# A nanobody against Achromobacter single-stranded DNA-binding protein

The starting design is a 124-residue nanobody (VHH) that lies across the strands of a single-stranded DNA-binding protein from Achromobacter, with its CDR3 reaching a neighbouring helix. All structures and binding effects described here are computed predictions, not measurements.

Target sequence: MSNDLNQCQFIGRLGKDPEVRYAPDGAAVANFSLACGWKTSSKEGTEWVRVTAFGKLAEICGEYLKKGKQVFIQGRMQTREYEKDGSKRYVTEIIADQMQMLGSKDSQ

Starting design: EVQLVESGGGLVQPGGSLTLSCAASGFTFSDYGFAWYRQAPGKKRELVAGITYSGITFYMDSVKGRFTISRDNAKNSVYLQMNSLRAEDTAVYYCATLEFTVDPSGNVRPSDLWGQGTLVTVSS

A model of the two together, with the target as the first chain:
């Protein structure tokens, strides 16, 4: 368990500004999605990755990240269960432990 | 003076190798993360690879396995080892600080330092 590895890395762009809220203990929680493009020799597409950050990292994400910003995210994958309309539902998200804004000095 | 200066660009055959260097001066190098970007003619500038102040590295898929970013805090330098070069790697390569860094003290350090670029041409 503590000797296992659960680590993911993503580079992508925010689809919307982060949504920030606060847990009962006062800790910040930030949620956003990254559009991560992929391409093979015959296909291409976009994977939407749900990211959740907590605490100080969440505050930083809420303060600095905007729709369209390219970022590097490292974190762990987590699938959580919730109930809707009497049925169990599942959502997979990345719990971020590292975020880096990637520069675009005018992109030109 | 605060600056980043790239070097090591040049002409190389497909399949060849080059090492780019980025020398930093005028600021506390170890507090910052760095990235290499590139811009081919008529194209937008794109990320190639990055390295955080603590040494975590990351790469775009197009270069993963062929390029290696590294840093030497004692020499205030960042490197990009480029192997198995392809024609599509032809571009001006720029070194930059990461636009945002959390330093060892936990402080956010927004940054926007860029070098002048060094040209890499991969041609037979």
């Amino acid at each position: 368990m503590s000797n296992d590895l659960n680590q993911c890395q993503f580079i992508g762009r925010l689809g919307k500004d982060p949504e920030v809220r606060y847990a009962p203990d006062g800790a910040a929680v930030a949620n956003f999605s990254l559009a991560c493009g992929w391409k093979t020799s015959s296909k291409e597409g976009t994977e939407w990755v749900r990211v959740t950050a907590f605490g100080k990292l969440a505050e930083i994400c809420g303060e600095y990240l905007k729709k369209g910003k390219q970022v590097f995210i490292q974190g762990r994958m987590q699938t959580r269960e919730y109930e809707k309309d009497g049925s169990k539902r599942y959502v997979t998200e990345i719990i971020a432990d590292q975020m880096q804004m990637l520069g675009s000095k005018d992109s030109q | 003076e605060v600056q980043l200066v790239e070097s090591g660009g040049g002409l190389v055959q497909p399949g060849g190798s080059l090492t780019l260097s980025c020398a930093a001066s005028g600021f506390t190098f170890s507090d910052y993360g760095f990235a290499w970007y590139r811009q081919a003619p008529g194209k937008k500038r794109e990320l190639v690879a990055g390295i955080t102040y603590s040494g975590i590295t990351f790469y775009m898929d197009s270069v993963k396995g062929r390029f290696t970013i590294s840093r030497d805090n004692a020499k205030n330098s960042v490197y990009l080892q480029m192997n198995s070069l392809r024609a599509e790697d032809t571009a001006v390569y720029y070194c930059a600080t990461l636009e945002f860094t959390v330093d060892p003290s936990g402080n956010v350090r927004p940054s926007d330092l860029w070098g002048q670029g060094t040209l890499v041409t991969v041609s037979s």

Numbering is sequential along each chain and follows no antibody scheme. Binder L47, I56, F58 and M60 cover a hydrophobic strand surface formed by target I11, F72 and L102, while binder T52 and L98 meet target Q100. In CDR3, F100, V102 and V108 gather around the target's helix residue I60, and binder E99 pairs with target K69. Framework residues Y37 and W114 touch the target loop at G103 and K105.

## CDR3, the helix and the adjoining strand

Round 1 makes the substitution P110V, at a CDR3 proline with no lasting target contact. The score is essentially unchanged, so the starting design remains the working design. Valine also finds no steady partner, which probably explains the indifference.

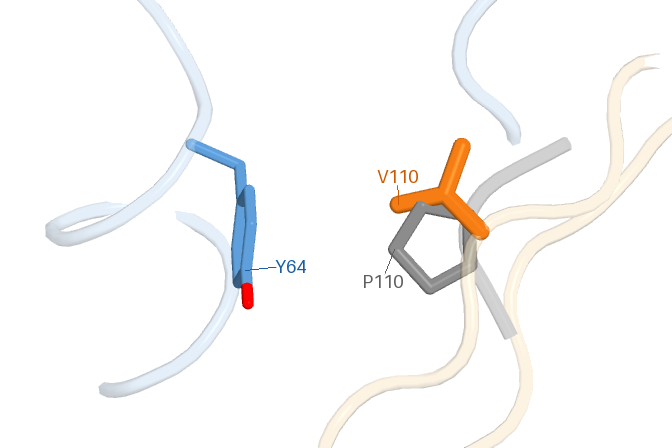
P110V is shown near target Y64, with the old side chain in gray, the new one in orange and the target in blue. Dashes in these pictures mark polar contacts in a single prediction; a bond that most other predictions lack is treated as absent in the text.

Round 2 combines E99Q and F100Y. Binder E99 forms a salt bridge with target K69 and touches M101 and G103, while binder F100 rests against target I60, M99 and M101. The pair is expected to enhance affinity, and both substitutions enter the working design. The glutamine hydrogen-bonds to target K69 and the G103 backbone while still touching M101, and the tyrosine keeps the phenylalanine's partners. An amide both donates and accepts hydrogen bonds, which may suit this spot, but neither substitution can be credited alone.

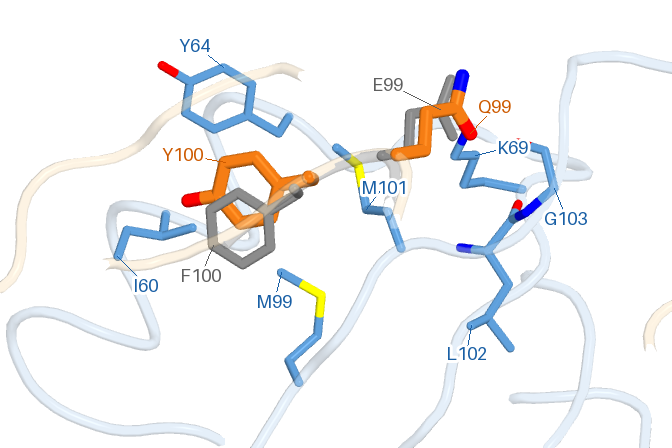
E99Q and F100Y are shown with target I60, K69, M99, M101 and G103.

Round 3 tries L98T, where the binder's leucine leans on target Q100. The variant is far inferior by the score, and leucine stays. No reliable binding arrangement is predicted. The shorter, more polar threonine may be unable to cover the glutamine side chain.

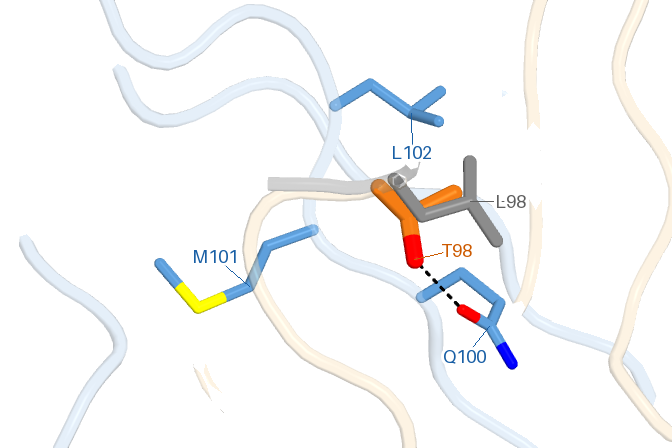
L98T is shown beside target Q100, M101 and L102.

Round 4 pairs Y100W with V108I. Binder Y100 touches target I60, M99 and M101, and binder V108 touches target I60 and Y64. Together they are expected to reduce affinity, and neither is kept. The tryptophan now meets target Y64 and M101, and the isoleucine meets target K56 and I60. Two enlarged side chains may crowd the helix, though their effects cannot be separated.

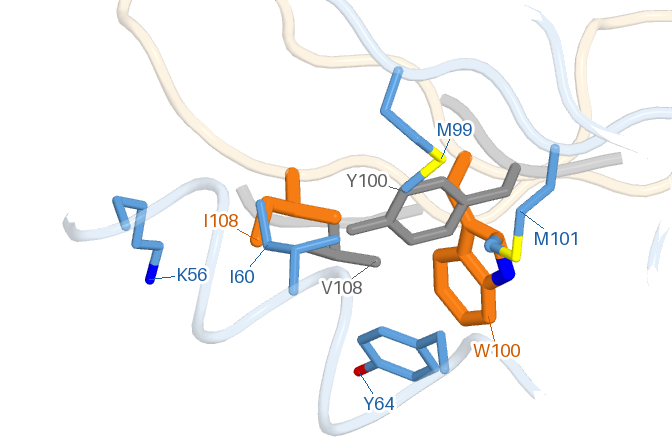
Y100W and V108I are shown with target K56, I60, Y64, M99 and M101.

## The strand surface around target F72 and Q100

Round 5 introduces I56V and F58Y in CDR2. In the working design, I56 contacts target F72 and Q98, and binder F58 contacts target F72 and L102. A large reduction in affinity is expected, so both are dropped. The complex cannot be modelled with confidence. Trimming one side chain and making the other more polar could each weaken the hydrophobic cover over target F72.

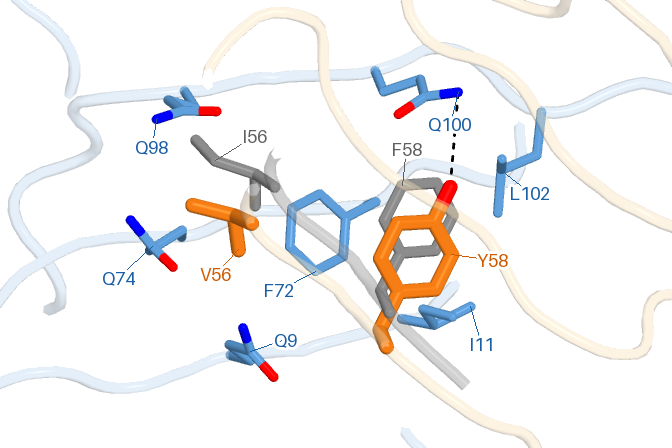
I56V and F58Y are shown with target I11, F72, Q98 and L102.

In round 6, L98K puts lysine in place of the leucine lying against target Q100. By the score this is far inferior, and it is discarded. The binder's placement is uncertain, so new contacts cannot be assigned. With both threonine and lysine faring badly, the position appears to need nonpolar bulk rather than length alone.

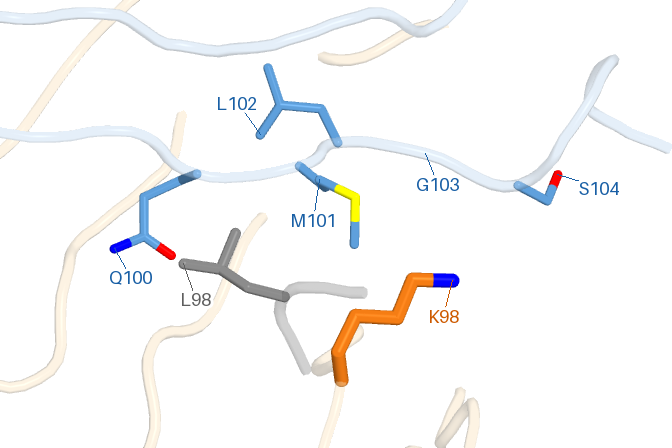
L98K is laid onto the earlier design's pose, beside target Q100, M101, L102, G103 and S104.

Round 7 tests F58Y alone, adding a hydroxyl to the ring that meets target F72 and L102. This is expected to reduce affinity sharply, and phenylalanine is retained. No dependable pose emerges, perhaps because the hydroxyl lacks room or a hydrogen-bond partner. F58Y is enough to account for round 5, leaving the effect of I56V unknown.

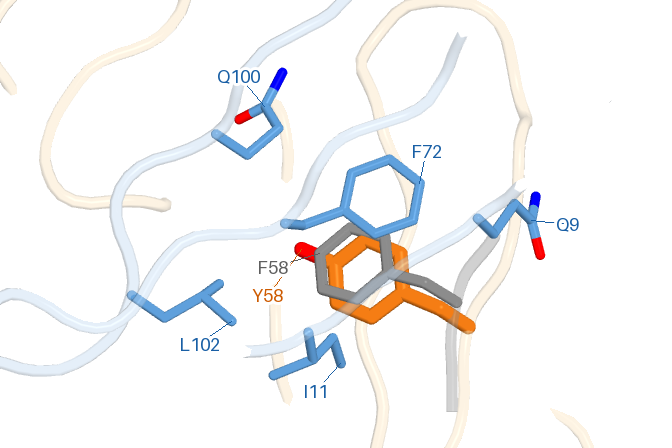
F58Y is shown with target Q9, I11, F72, Q100 and L102.

Round 8 combines F58P, at the same contact with target F72 and L102, and T101S, at a CDR3 residue without a steady partner. The result is far inferior by the score and is not carried forward. Its binding geometry is unresolved. Proline removes the aromatic ring and constrains the backbone, making it the likelier cause, although this round does not isolate it.

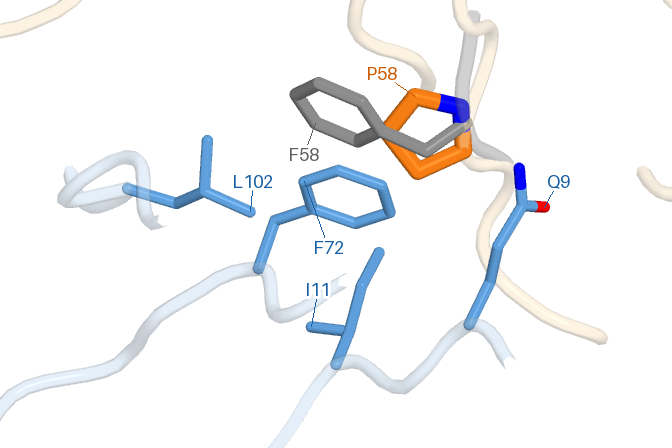
F58P is shown with target Q9, I11, F72 and L102.

## The CDR2 edge and the helix patch

Round 9 makes Y59W, at a binder tyrosine that only grazes target I11. Predicted affinity stays about level, and the working design is unchanged. Tryptophan makes the same marginal contact, while the backbone hydrogen bond from binder T57 to target Q9 disappears. The larger ring is probably tolerated because it sits at the rim.

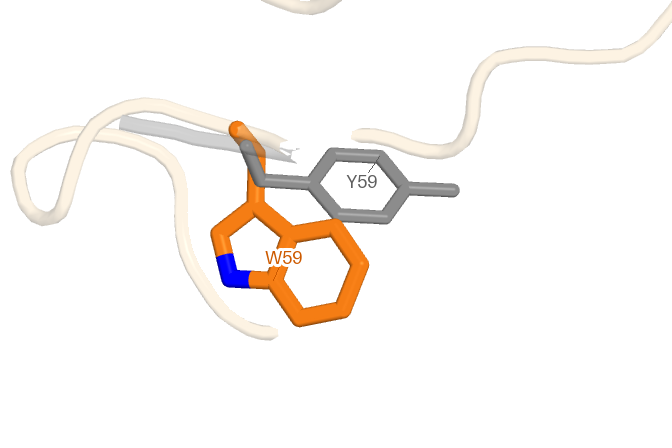
Y59W is shown with no target residue close enough to draw.

Round 10 applies Y100H to the binder tyrosine nestled against target I60, M99 and M101. Histidine is inferior by the score and is set aside. It keeps target M101 but exchanges I60 and M99 for Y64. Its polar imidazole ring may be a poor match for this largely hydrophobic patch.

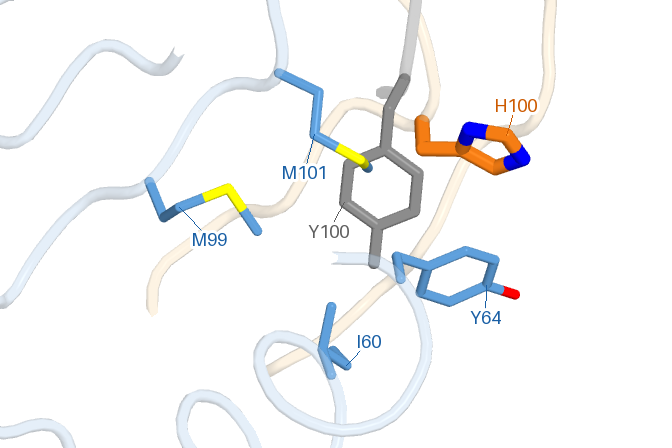
Y100H is shown with target I60, Y64, M99 and M101.

Round 11 tries V108W, where the binder's valine sits against target I60 and Y64. The substitution is expected to reduce affinity greatly, so valine remains. The prediction does not settle on a trustworthy complex. An indole is plausibly too large for the space between CDR3 and the helix.

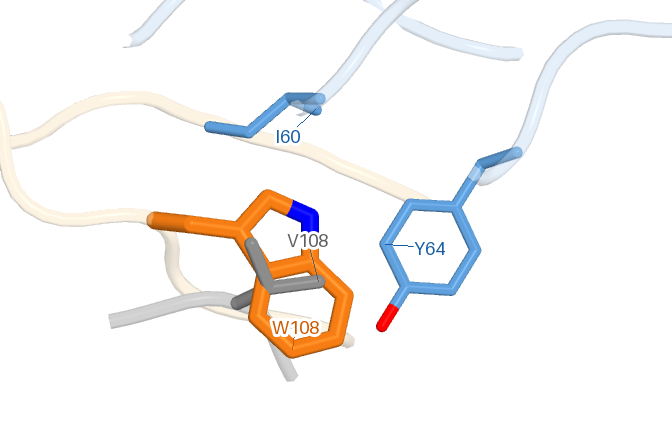
V108W is shown beside target I60 and Y64.

## CDR2 across the strands

In round 12, F58S replaces the ring contacting target F72 and L102 with serine. The variant is far inferior by the score and is dropped. It has no convincing bound pose. A small polar side chain would probably leave this hydrophobic surface uncovered.

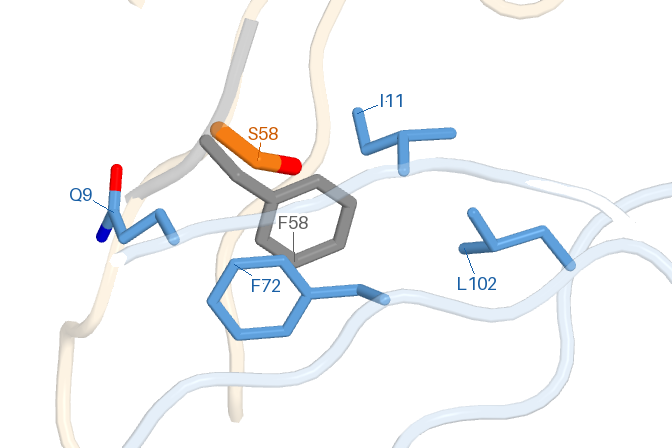
F58S is laid onto the earlier design's pose, with target Q9, I11, F72 and L102.

Round 13 makes I56H, at the isoleucine touching target F72 and Q98. Affinity is expected to fall steeply, and isoleucine is kept. The model is too uncertain to supply new contacts. Flat, polar histidine may fit against target F72 less well than a branched aliphatic group.

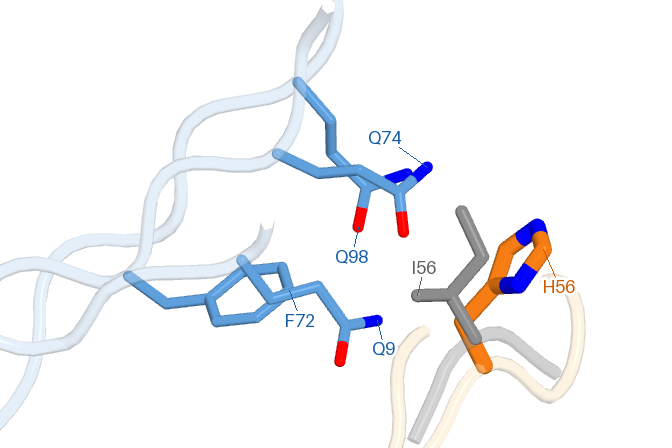
I56H is shown with target Q9, F72, Q74 and Q98.

Round 14 tests F58V, another substitution of the phenylalanine on target F72 and L102. It is far inferior by the score and is not adopted. Again the binder cannot be placed reliably. Hydrophobic character alone seems insufficient: taken together, the variants here suggest a need for both the size and the nonpolar edge of a phenyl ring.

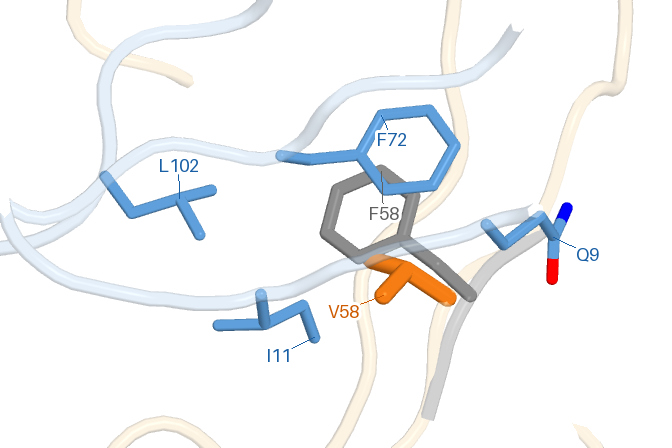
F58V is laid onto the earlier design's pose, with target Q9, I11, F72 and L102.

Round 15 makes Y59F, removing the hydroxyl from the binder residue that brushes target I11. This is expected to enhance affinity and joins the working design. The phenylalanine still hardly reaches I11, but binder P110 gains contact with target Y64, and binder W114 with target G103. Local contacts do not explain the gain, which may reflect a small shift in how the nanobody sits.

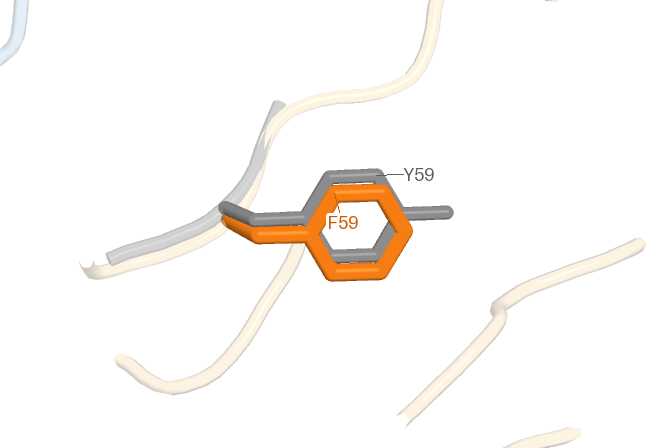
Y59F is shown with no target residue near enough to include.

Round 16 tries T57H, at the binder threonine that makes a backbone hydrogen bond with target Q9. By the score it is far inferior, so threonine stays. Histidine only skims Q9. Binder Y100 gains contact with target Y64 but loses a hydrogen bond to the target M99 backbone, and binder P110 leaves Y64. These distant changes suggest that the bulkier residue disturbs the seating of the whole binder.

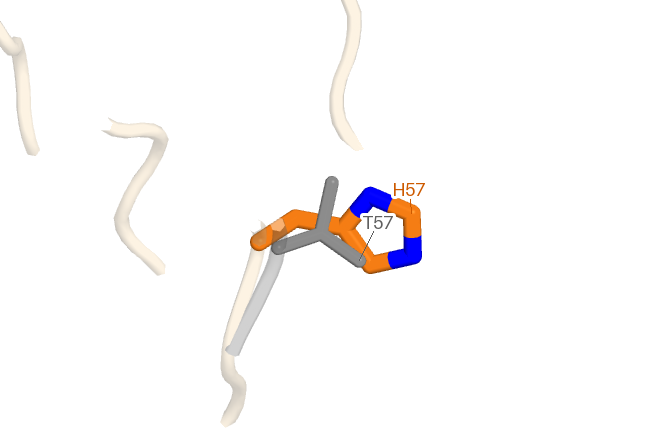
T57H is shown with no target residue within drawing range.

## CDR3 beside target M101

Round 17 makes Y100L. The binder's tyrosine touches target I60, M99 and M101 and hydrogen-bonds to the M99 backbone. Leucine is superior by the score and is carried forward. It contacts target Y64 and M101 and forms a backbone-to-backbone hydrogen bond with M101. Binder V102 gains contact with target I60 and M99, and binder Q99 with target G103, while binder L47 loses target L102 and binder P110 loses target Y64.

Tryptophan and histidine also reach Y64 and M101, so those partners alone cannot explain the gain. A compact, nonpolar leucine may let the backbones approach while V102 covers the surface the tyrosine vacates.

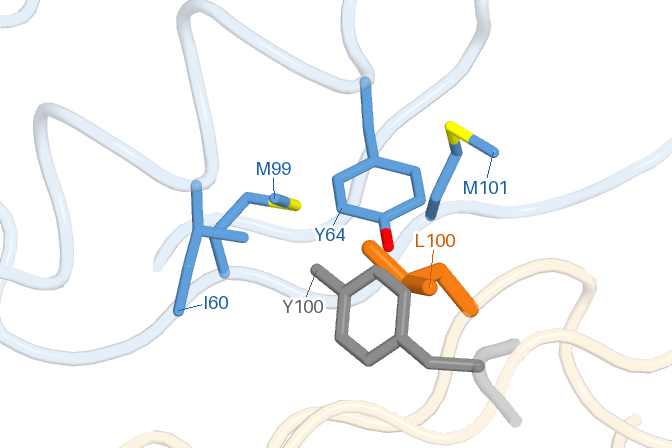
Y100L is shown with the old binder laid onto the new pose, beside target I60, Y64, M99 and M101.

## The whole interface

The best design carries Y59F, E99Q and F100L relative to the start, the last reached by way of tyrosine. It is far superior to the starting design by the score, and its interface is predicted with confidence.

Final design: EVQLVESGGGLVQPGGSLTLSCAASGFTFSDYGFAWYRQAPGKKRELVAGITYSGITFFMDSVKGRFTISRDNAKNSVYLQMNSLRAEDTAVYYCATLQLTVDPSGNVRPSDLWGQGTLVTVSS

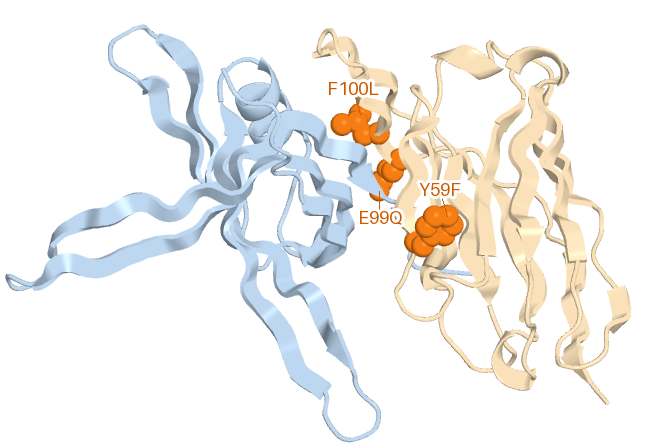
The final complex shows the target in pale blue and the binder in pale orange, with side chains that differ from the start as orange spheres.

On the target's strands, the predictions favor closely fitted nonpolar side chains: binder F58 against target I11, F72 and L102, binder I56 against target F72, and binder L98 against target Q100. Nearby in CDR2, they favor keeping T57 and placing phenylalanine at 59, whose benefit appears indirect.

Toward the helix, they favor modest aliphatic residues at binder positions 100, 102 and 108, which together cover target I60, Y64, M99 and M101. Binder Q99 supplies a hydrogen bond to target K69, although its benefit is never tested alone. Hydrogen bonds from the CDR3 backbone to target Q100 and M101, with framework Y37 and W114 at target G103, complete the modelled interface.

The predictions argue against threonine or lysine at binder position 98, histidine at 56, 57 or 100, and tryptophan at 108. At binder position 58 they disfavor every replacement tried, even the single added hydroxyl of tyrosine.